Designing a helical minibinder for an archaeal cyclophilin-like domain

This site poses a problem of mixed chemistry: aromatic and aliphatic side chains lie among arginines, a glutamate and exposed loop backbone, so a binder has to cover nonpolar surface without stranding polar groups. The target was the cyclophilin TM1367-like domain-containing protein from Candidatus Bathyarchaeota archaeon, and the binder was a 91-residue minibinder that met it with two helices. All structures and binding effects here were computed, and none were measured.

Target sequence: MAVSKIPVKIIVEGLEESEGVLARILSPRTVDAIVRLLPLEGRAGVWQGGVYFAVPLKMGAEKPRETVKMGDLAYWPLGSAFCIFFEDMRPHTPVNLIGQITGSIEVFRRVRSGMRIRVERRID

Starting binder: NKIKEIILKILEILKQILYKISQKINDLVEEEKEEIEEIEEEIEEFEEEEEEEEEEAEEAMEKISEYKAILYILGLFDVFLFRIQNKLYDQ

In silico complex, binder last:
């Protein structure tokens, strides 16, 4: 039986850690696939209101959203990427919401292109 | 080394430009959606004007479809530039 919410640590090269939670109710198939692949890591790409990194997952749209809110975690099908949003924004193409940041959001404003991001399941 | 740094900077500027274009295209999409909503509100009163307003709604829907195709292409370019940046960072 899968857990409905999965706590994660989010670690950015050279910056303080943050935390988040993946929520199956937002996009069950996408969240399940991501949880099976944790830990994930890659080099950051940046948008004005978010950051992303490529993951080894190829999935289509699931409950696609054209806009996102500050603190959202999402999967971006077009880029096969895990996304972290630190502002409200409109991605180029729709994303699958997968969770929320629960720790510092402000750390992600300091992420620059090429910095490594790692997401791990947090075990309590 | 200097050339790699210049190329990385140019790629980042191009990605910023892509994002700004994407936002302007999204603004156009929202304008067309608002037009469709206004047309739908007007139709509730009189069906005799329905044919002319249906044509306007169809034109707005076609524009939205075209704008979303442009957004898709902009997303592909973002991914392409992102992958080049990663290759350069890995050198």

Round 1. Mutating binder aspartate 78 to histidine, in the second helix, was predicted to impair binding. Asp78 had hydrogen-bonded to target Trp47, Tyr52 and His92. The variant could not be placed reliably, so its contacts were unknown, and the starting design remained the running best.

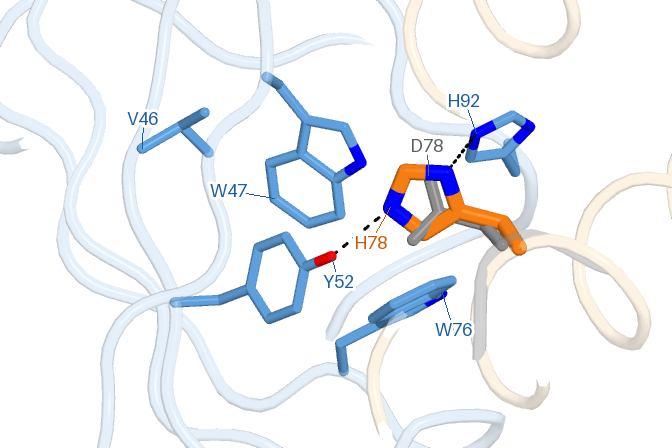
Aspartate 78 (gray) to histidine (orange), with target Val46, Trp47, Tyr52, Trp76 and His92 in blue. Dashes in these pictures mark polar contacts in a single prediction; the discussion ignores those that don't recur across predictions.

Round 2. Changing lysine 68 to glutamate, also in the second helix, left predicted affinity about the same. A salt bridge with target Glu66 became a close pairing of negative charges, suggesting that the bridge contributed little. The mutation was not kept.

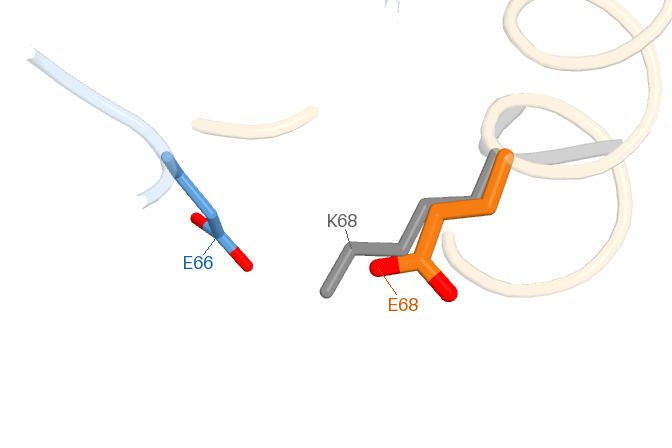
Lysine 68 to glutamate, beside target Glu66.

Round 3. Asparagine 26 to leucine, glutamate 30 to glutamine and glutamate 40 to lysine, all in the first helix, together outperformed the running best in silico. Leu26 lay against target Arg90, as asparagine had, and perhaps suited the arginine's hydrocarbon stem better. Position 30 lost a marginal contact with that arginine, and position 40 had no lasting contact in either form. No mutation could be credited alone, and all three were carried forward.

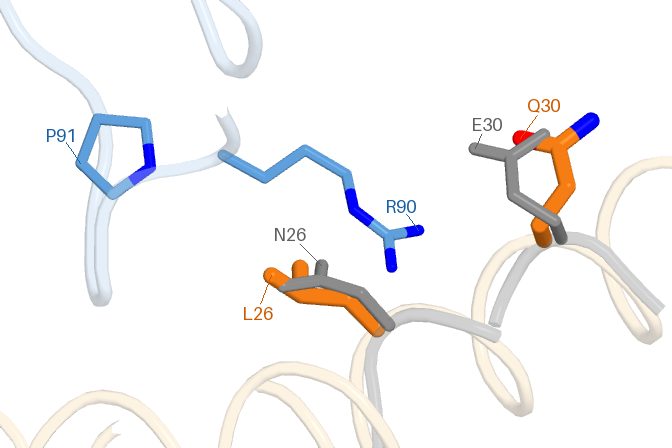
Asparagine 26 to leucine and glutamate 30 to glutamine, with target Arg90 and Pro91.

Round 4. With tyrosine 19 to aspartate, in the first helix, the modelled interaction got weaker. Packing against target Gln48 gave way to a hydrogen bond with target His92, and binder Asp90 gained a salt bridge to target Arg116. These apparently could not replace the ring, so Tyr19 stayed.

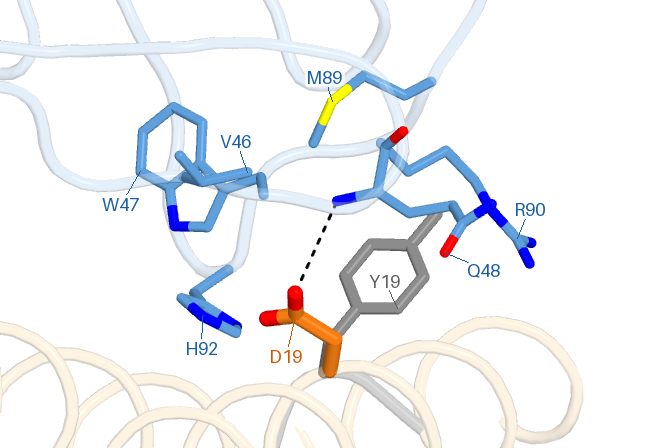
Tyrosine 19 to aspartate, near target Gln48, Met89 and His92.

Round 5. Aspartate 78 to histidine, now on the updated design, was computed to be unfavorable and was dropped. Histidine kept the same hydrogen-bond partners and added packing against target Trp76. However, binder Lys15 and Gln85 lost their respective hydrogen bonds to target Tyr52 and Ser113. The larger ring, lacking a negative charge, may have disturbed the surrounding network.

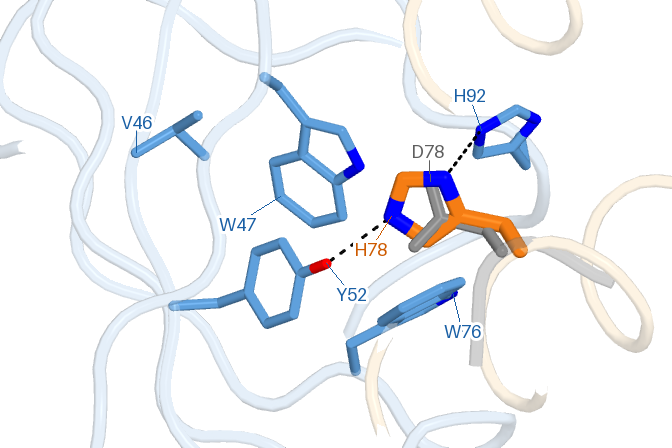
Aspartate 78 to histidine, among target Trp47, Tyr52, Trp76 and His92.

Round 6. Combining tyrosine 19 to aspartate with the second-helix mutations leucine 71 to asparagine and tyrosine 89 to leucine made predicted affinity far lower. Asp19 and Asn71 both hydrogen-bonded to target His92. Leu89 still touched target Arg43, but lost the tyrosine's packing against target Ser113 and Gly114 and its bond to the Ser113 backbone. That loss plausibly added to the cost of Asp19, though the effects were not separated. None was kept.

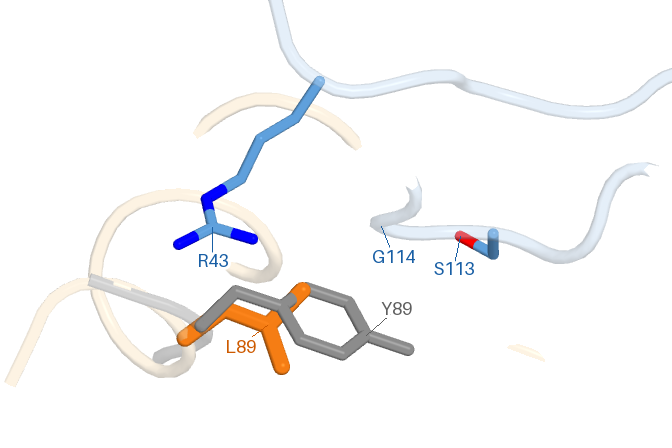
Tyrosine 89 to leucine, with target Arg43, Ser113 and Gly114.

Round 7. Leucine 71 to arginine underperformed in silico and was discarded. Leucine had only grazed target His92 and Thr93, whereas arginine hydrogen-bonded to the backbone of target Pro91 and His92. Despite further new contacts, confining a long, charged side chain may have cost more than it returned. Binder Lys68 also lost its salt bridge, although round 2 suggested that mattered little.

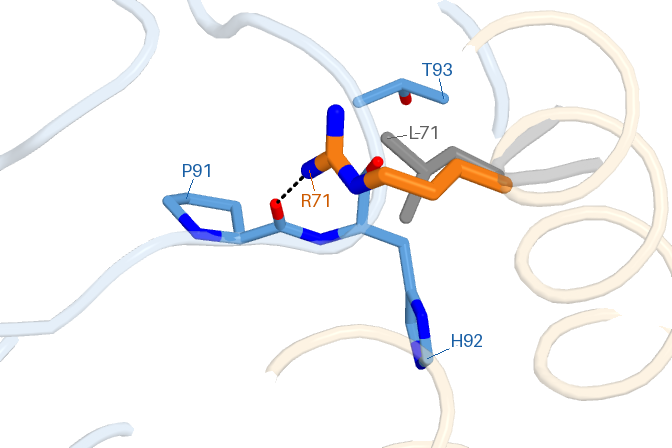
Leucine 71 to arginine, beside target Pro91, His92 and Thr93.

Round 8. Aspartate 90 to valine, at the end of the second helix, was predicted to impair binding. Valine scarcely reached target Arg43, with which aspartate had formed a salt bridge. Losing that charge pairing was the likely cause, and Asp90 was retained.

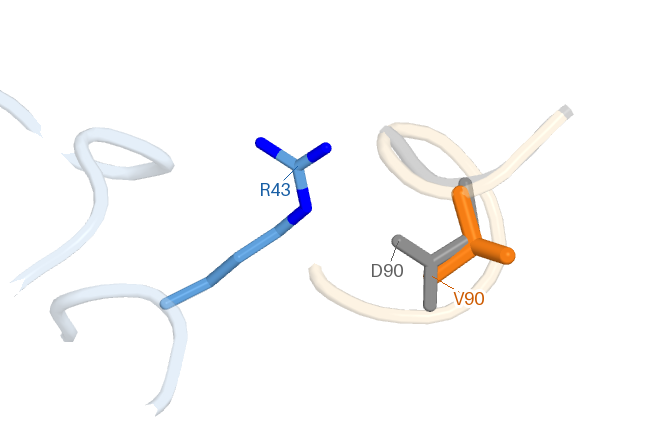
Aspartate 90 to valine, next to target Arg43.

Round 9. After mutation of lysine 33 to isoleucine, in the first helix, predicted affinity was higher. The lysine's salt bridge with target Glu66 disappeared, and isoleucine made no persistent contact, so the contacts did not explain the gain. Ile33 joined the running best.

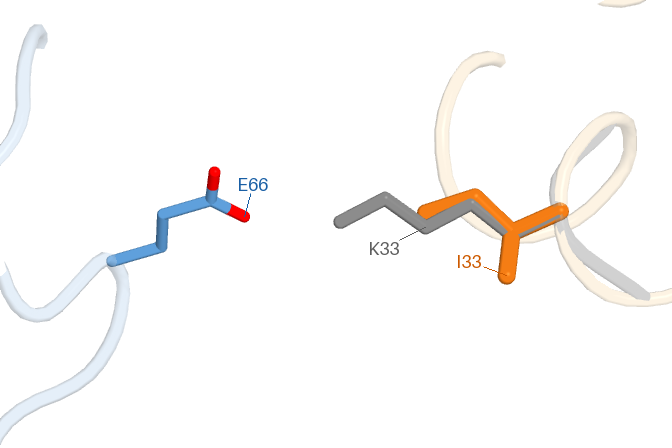
Lysine 33 to isoleucine, with target Glu66.

Round 10. Tyrosine 19 to aspartate, repeated on this background, made the modelled interaction much weaker and was set aside. Tyrosine had rested against target Gln48 and Met89, while aspartate found no steady partner. Neighbouring contacts shifted too: binder Lys15 traded target Tyr52 for the Val46 backbone, and binder Gln23 lost backbone-mediated hydrogen bonds with target Arg90. The ring probably helped seat this stretch of helix.

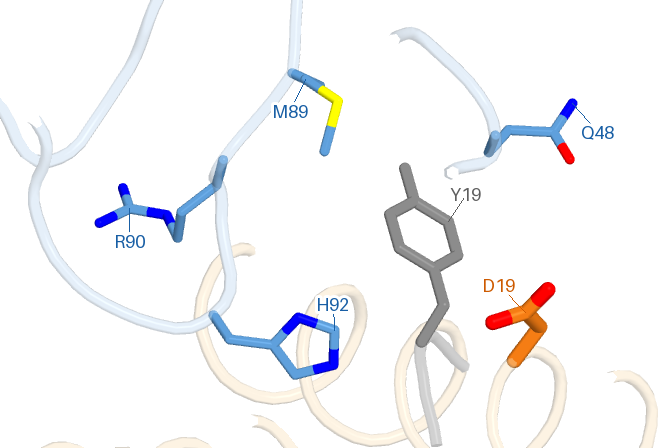
Tyrosine 19 to aspartate, with target Gln48, Met89, Arg90 and His92.

Round 11. Aspartate 78 to histidine, tried with Ile33 present, underperformed in silico. Histidine packed against target Trp76 and His92 but made no hydrogen bond to the latter, and binder Lys15 and Gln85 lost the same bonds as in round 5. The compact carboxylate again seemed the better fit, and it stayed.

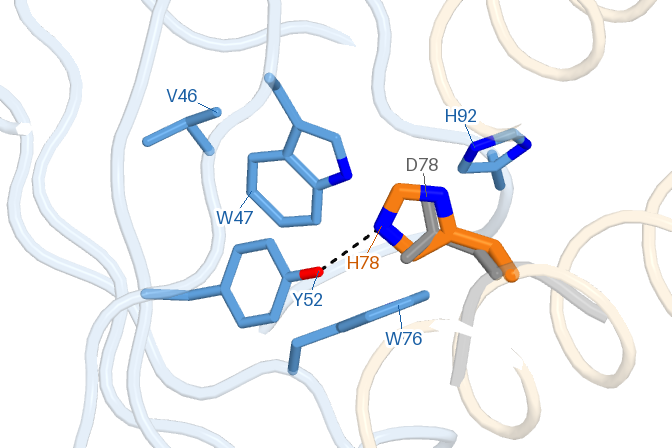
Aspartate 78 to histidine, shown with target Trp47, Tyr52, Trp76 and His92.

Round 12. Mutating aspartate 27 to glutamate, in the first helix, was computed to be unfavorable. The salt bridge with target Arg90 faded to a glancing contact, and binder Gln23 lost hydrogen bonds and packing with that arginine. Since the charge was unchanged, the extra methylene probably spoiled the geometry. Asp27 remained.

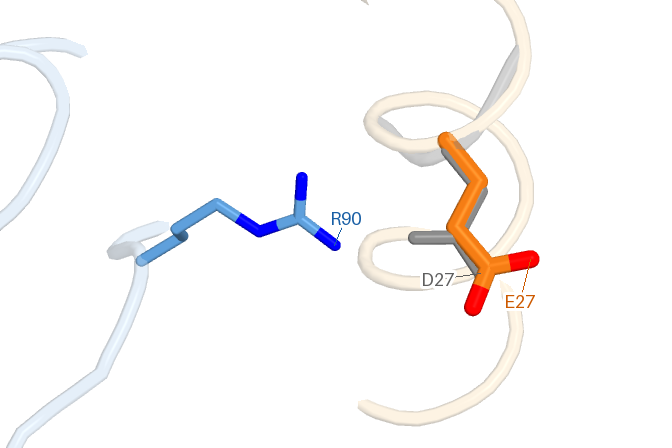
Aspartate 27 to glutamate, beside target Arg90.

Round 13. Glutamate 12 to asparagine, tyrosine 19 to histidine and leucine 26 to valine, all in the first helix, gave far lower predicted affinity. Position 12 stayed peripheral, His19 touched target Met89 but no longer Gln48, and Val26 still met target Arg90, with which binder Gln23 lost hydrogen bonds. Smaller side chains may have loosened the packing, but no single cause was isolated. The set was dropped.

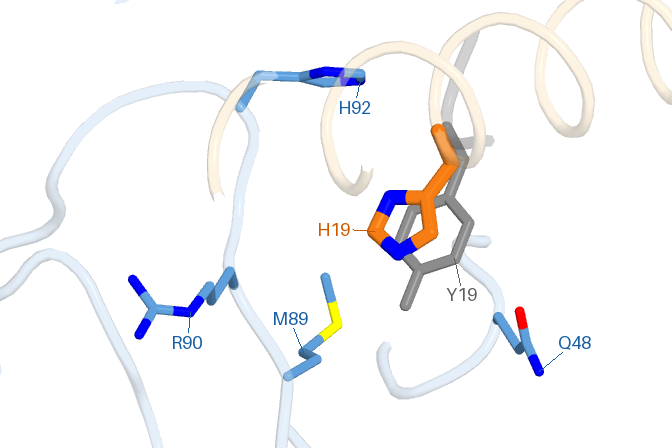
Tyrosine 19 to histidine, near target Gln48, Met89, Arg90 and His92.

Round 14. Tyrosine 19 to serine, glycine 75 to methionine and tyrosine 89 to glutamine were together predicted to impair binding severely, and were not kept. No dependable bound arrangement emerged, so any explanation was tentative. Both tyrosines' rings were gone, and methionine added bulk where the second helix had skimmed target Trp76, Leu78 and His92.

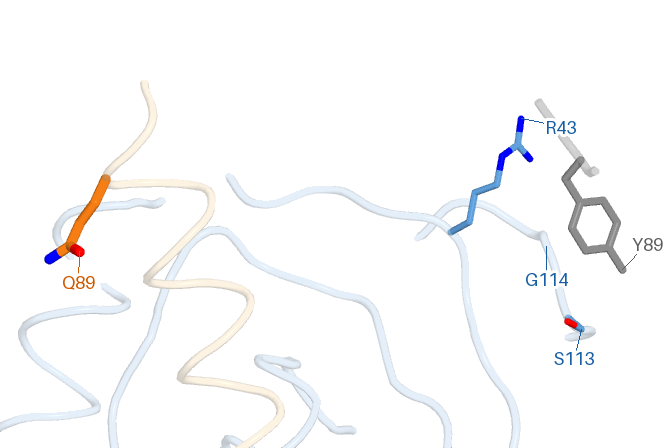
Tyrosine 89 to glutamine, overlaid on the earlier design's pose, with target Arg43, Ser113 and Gly114.

Round 15. The mutation of leucine 26 to alanine weakened the modelled interaction. Alanine still contacted target Arg90, but binder Gln23 no longer packed against that arginine. Leucine's larger surface seemed useful here, and it was retained.

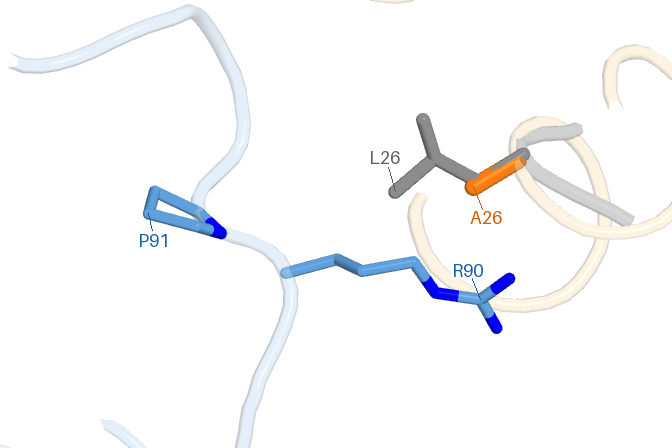
Leucine 26 to alanine, with target Arg90 and Pro91.

Round 16. Glutamine 85 to methionine, in the second helix, was predicted to improve binding and was kept. Glutamine had hydrogen-bonded to target Ser113, whereas methionine only brushed it and binder Glu12 bonded to the serine instead. A similar exchange had accompanied His78 in rounds 5 and 11, so it did not by itself explain the gain.

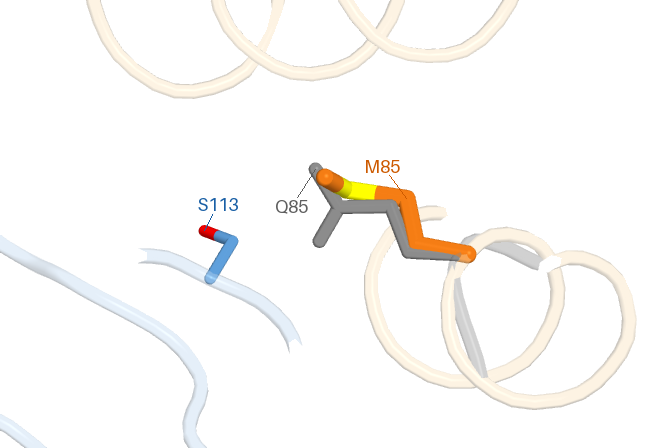
Glutamine 85 to methionine, beside target Ser113.

The overall best design came from round 16 and far outperformed the start in silico. It carried asparagine 26 to leucine, glutamate 30 to glutamine, lysine 33 to isoleucine, glutamate 40 to lysine and glutamine 85 to methionine.

Final binder: NKIKEIILKILEILKQILYKISQKILDLVQEEIEEIEEIKEEIEEFEEEEEEEEEEAEEAMEKISEYKAILYILGLFDVFLFRIMNKLYDQ

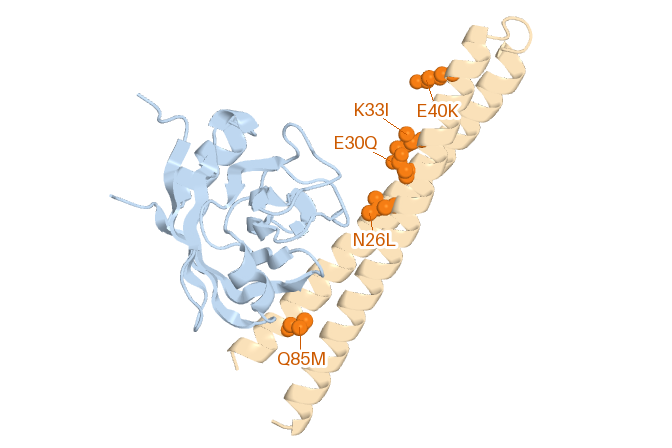
The final complex, with the target pale blue, the binder pale orange and side chains that differ from the start as orange spheres.

For this target, the predictions favored a large aromatic ring at binder position 19, against target Gln48 and Met89, and leucine at binder position 26, along target Arg90. They also favored short carboxylates: binder Asp27 facing target Arg90, binder Asp78 among target Trp47, Tyr52 and His92, and binder Asp90 facing target Arg43 and Arg116. Keeping binder Tyr89 and Gly75 looked prudent, though both were changed only in combinations. Binder Tyr72, Leu76, Val79 and Phe82 supplied further packing but went untested.

Nonpolar residues were favored at binder positions 33 and 85, for unclear reasons, while salt bridges to target Glu66 appeared dispensable. The predictions argued against shrinking binder positions 19 or 26, lengthening Asp27, or introducing Arg71, His78 or Val90. Several of those variants formed new hydrogen bonds and still had lower predicted affinity, so added contacts alone were a poor guide.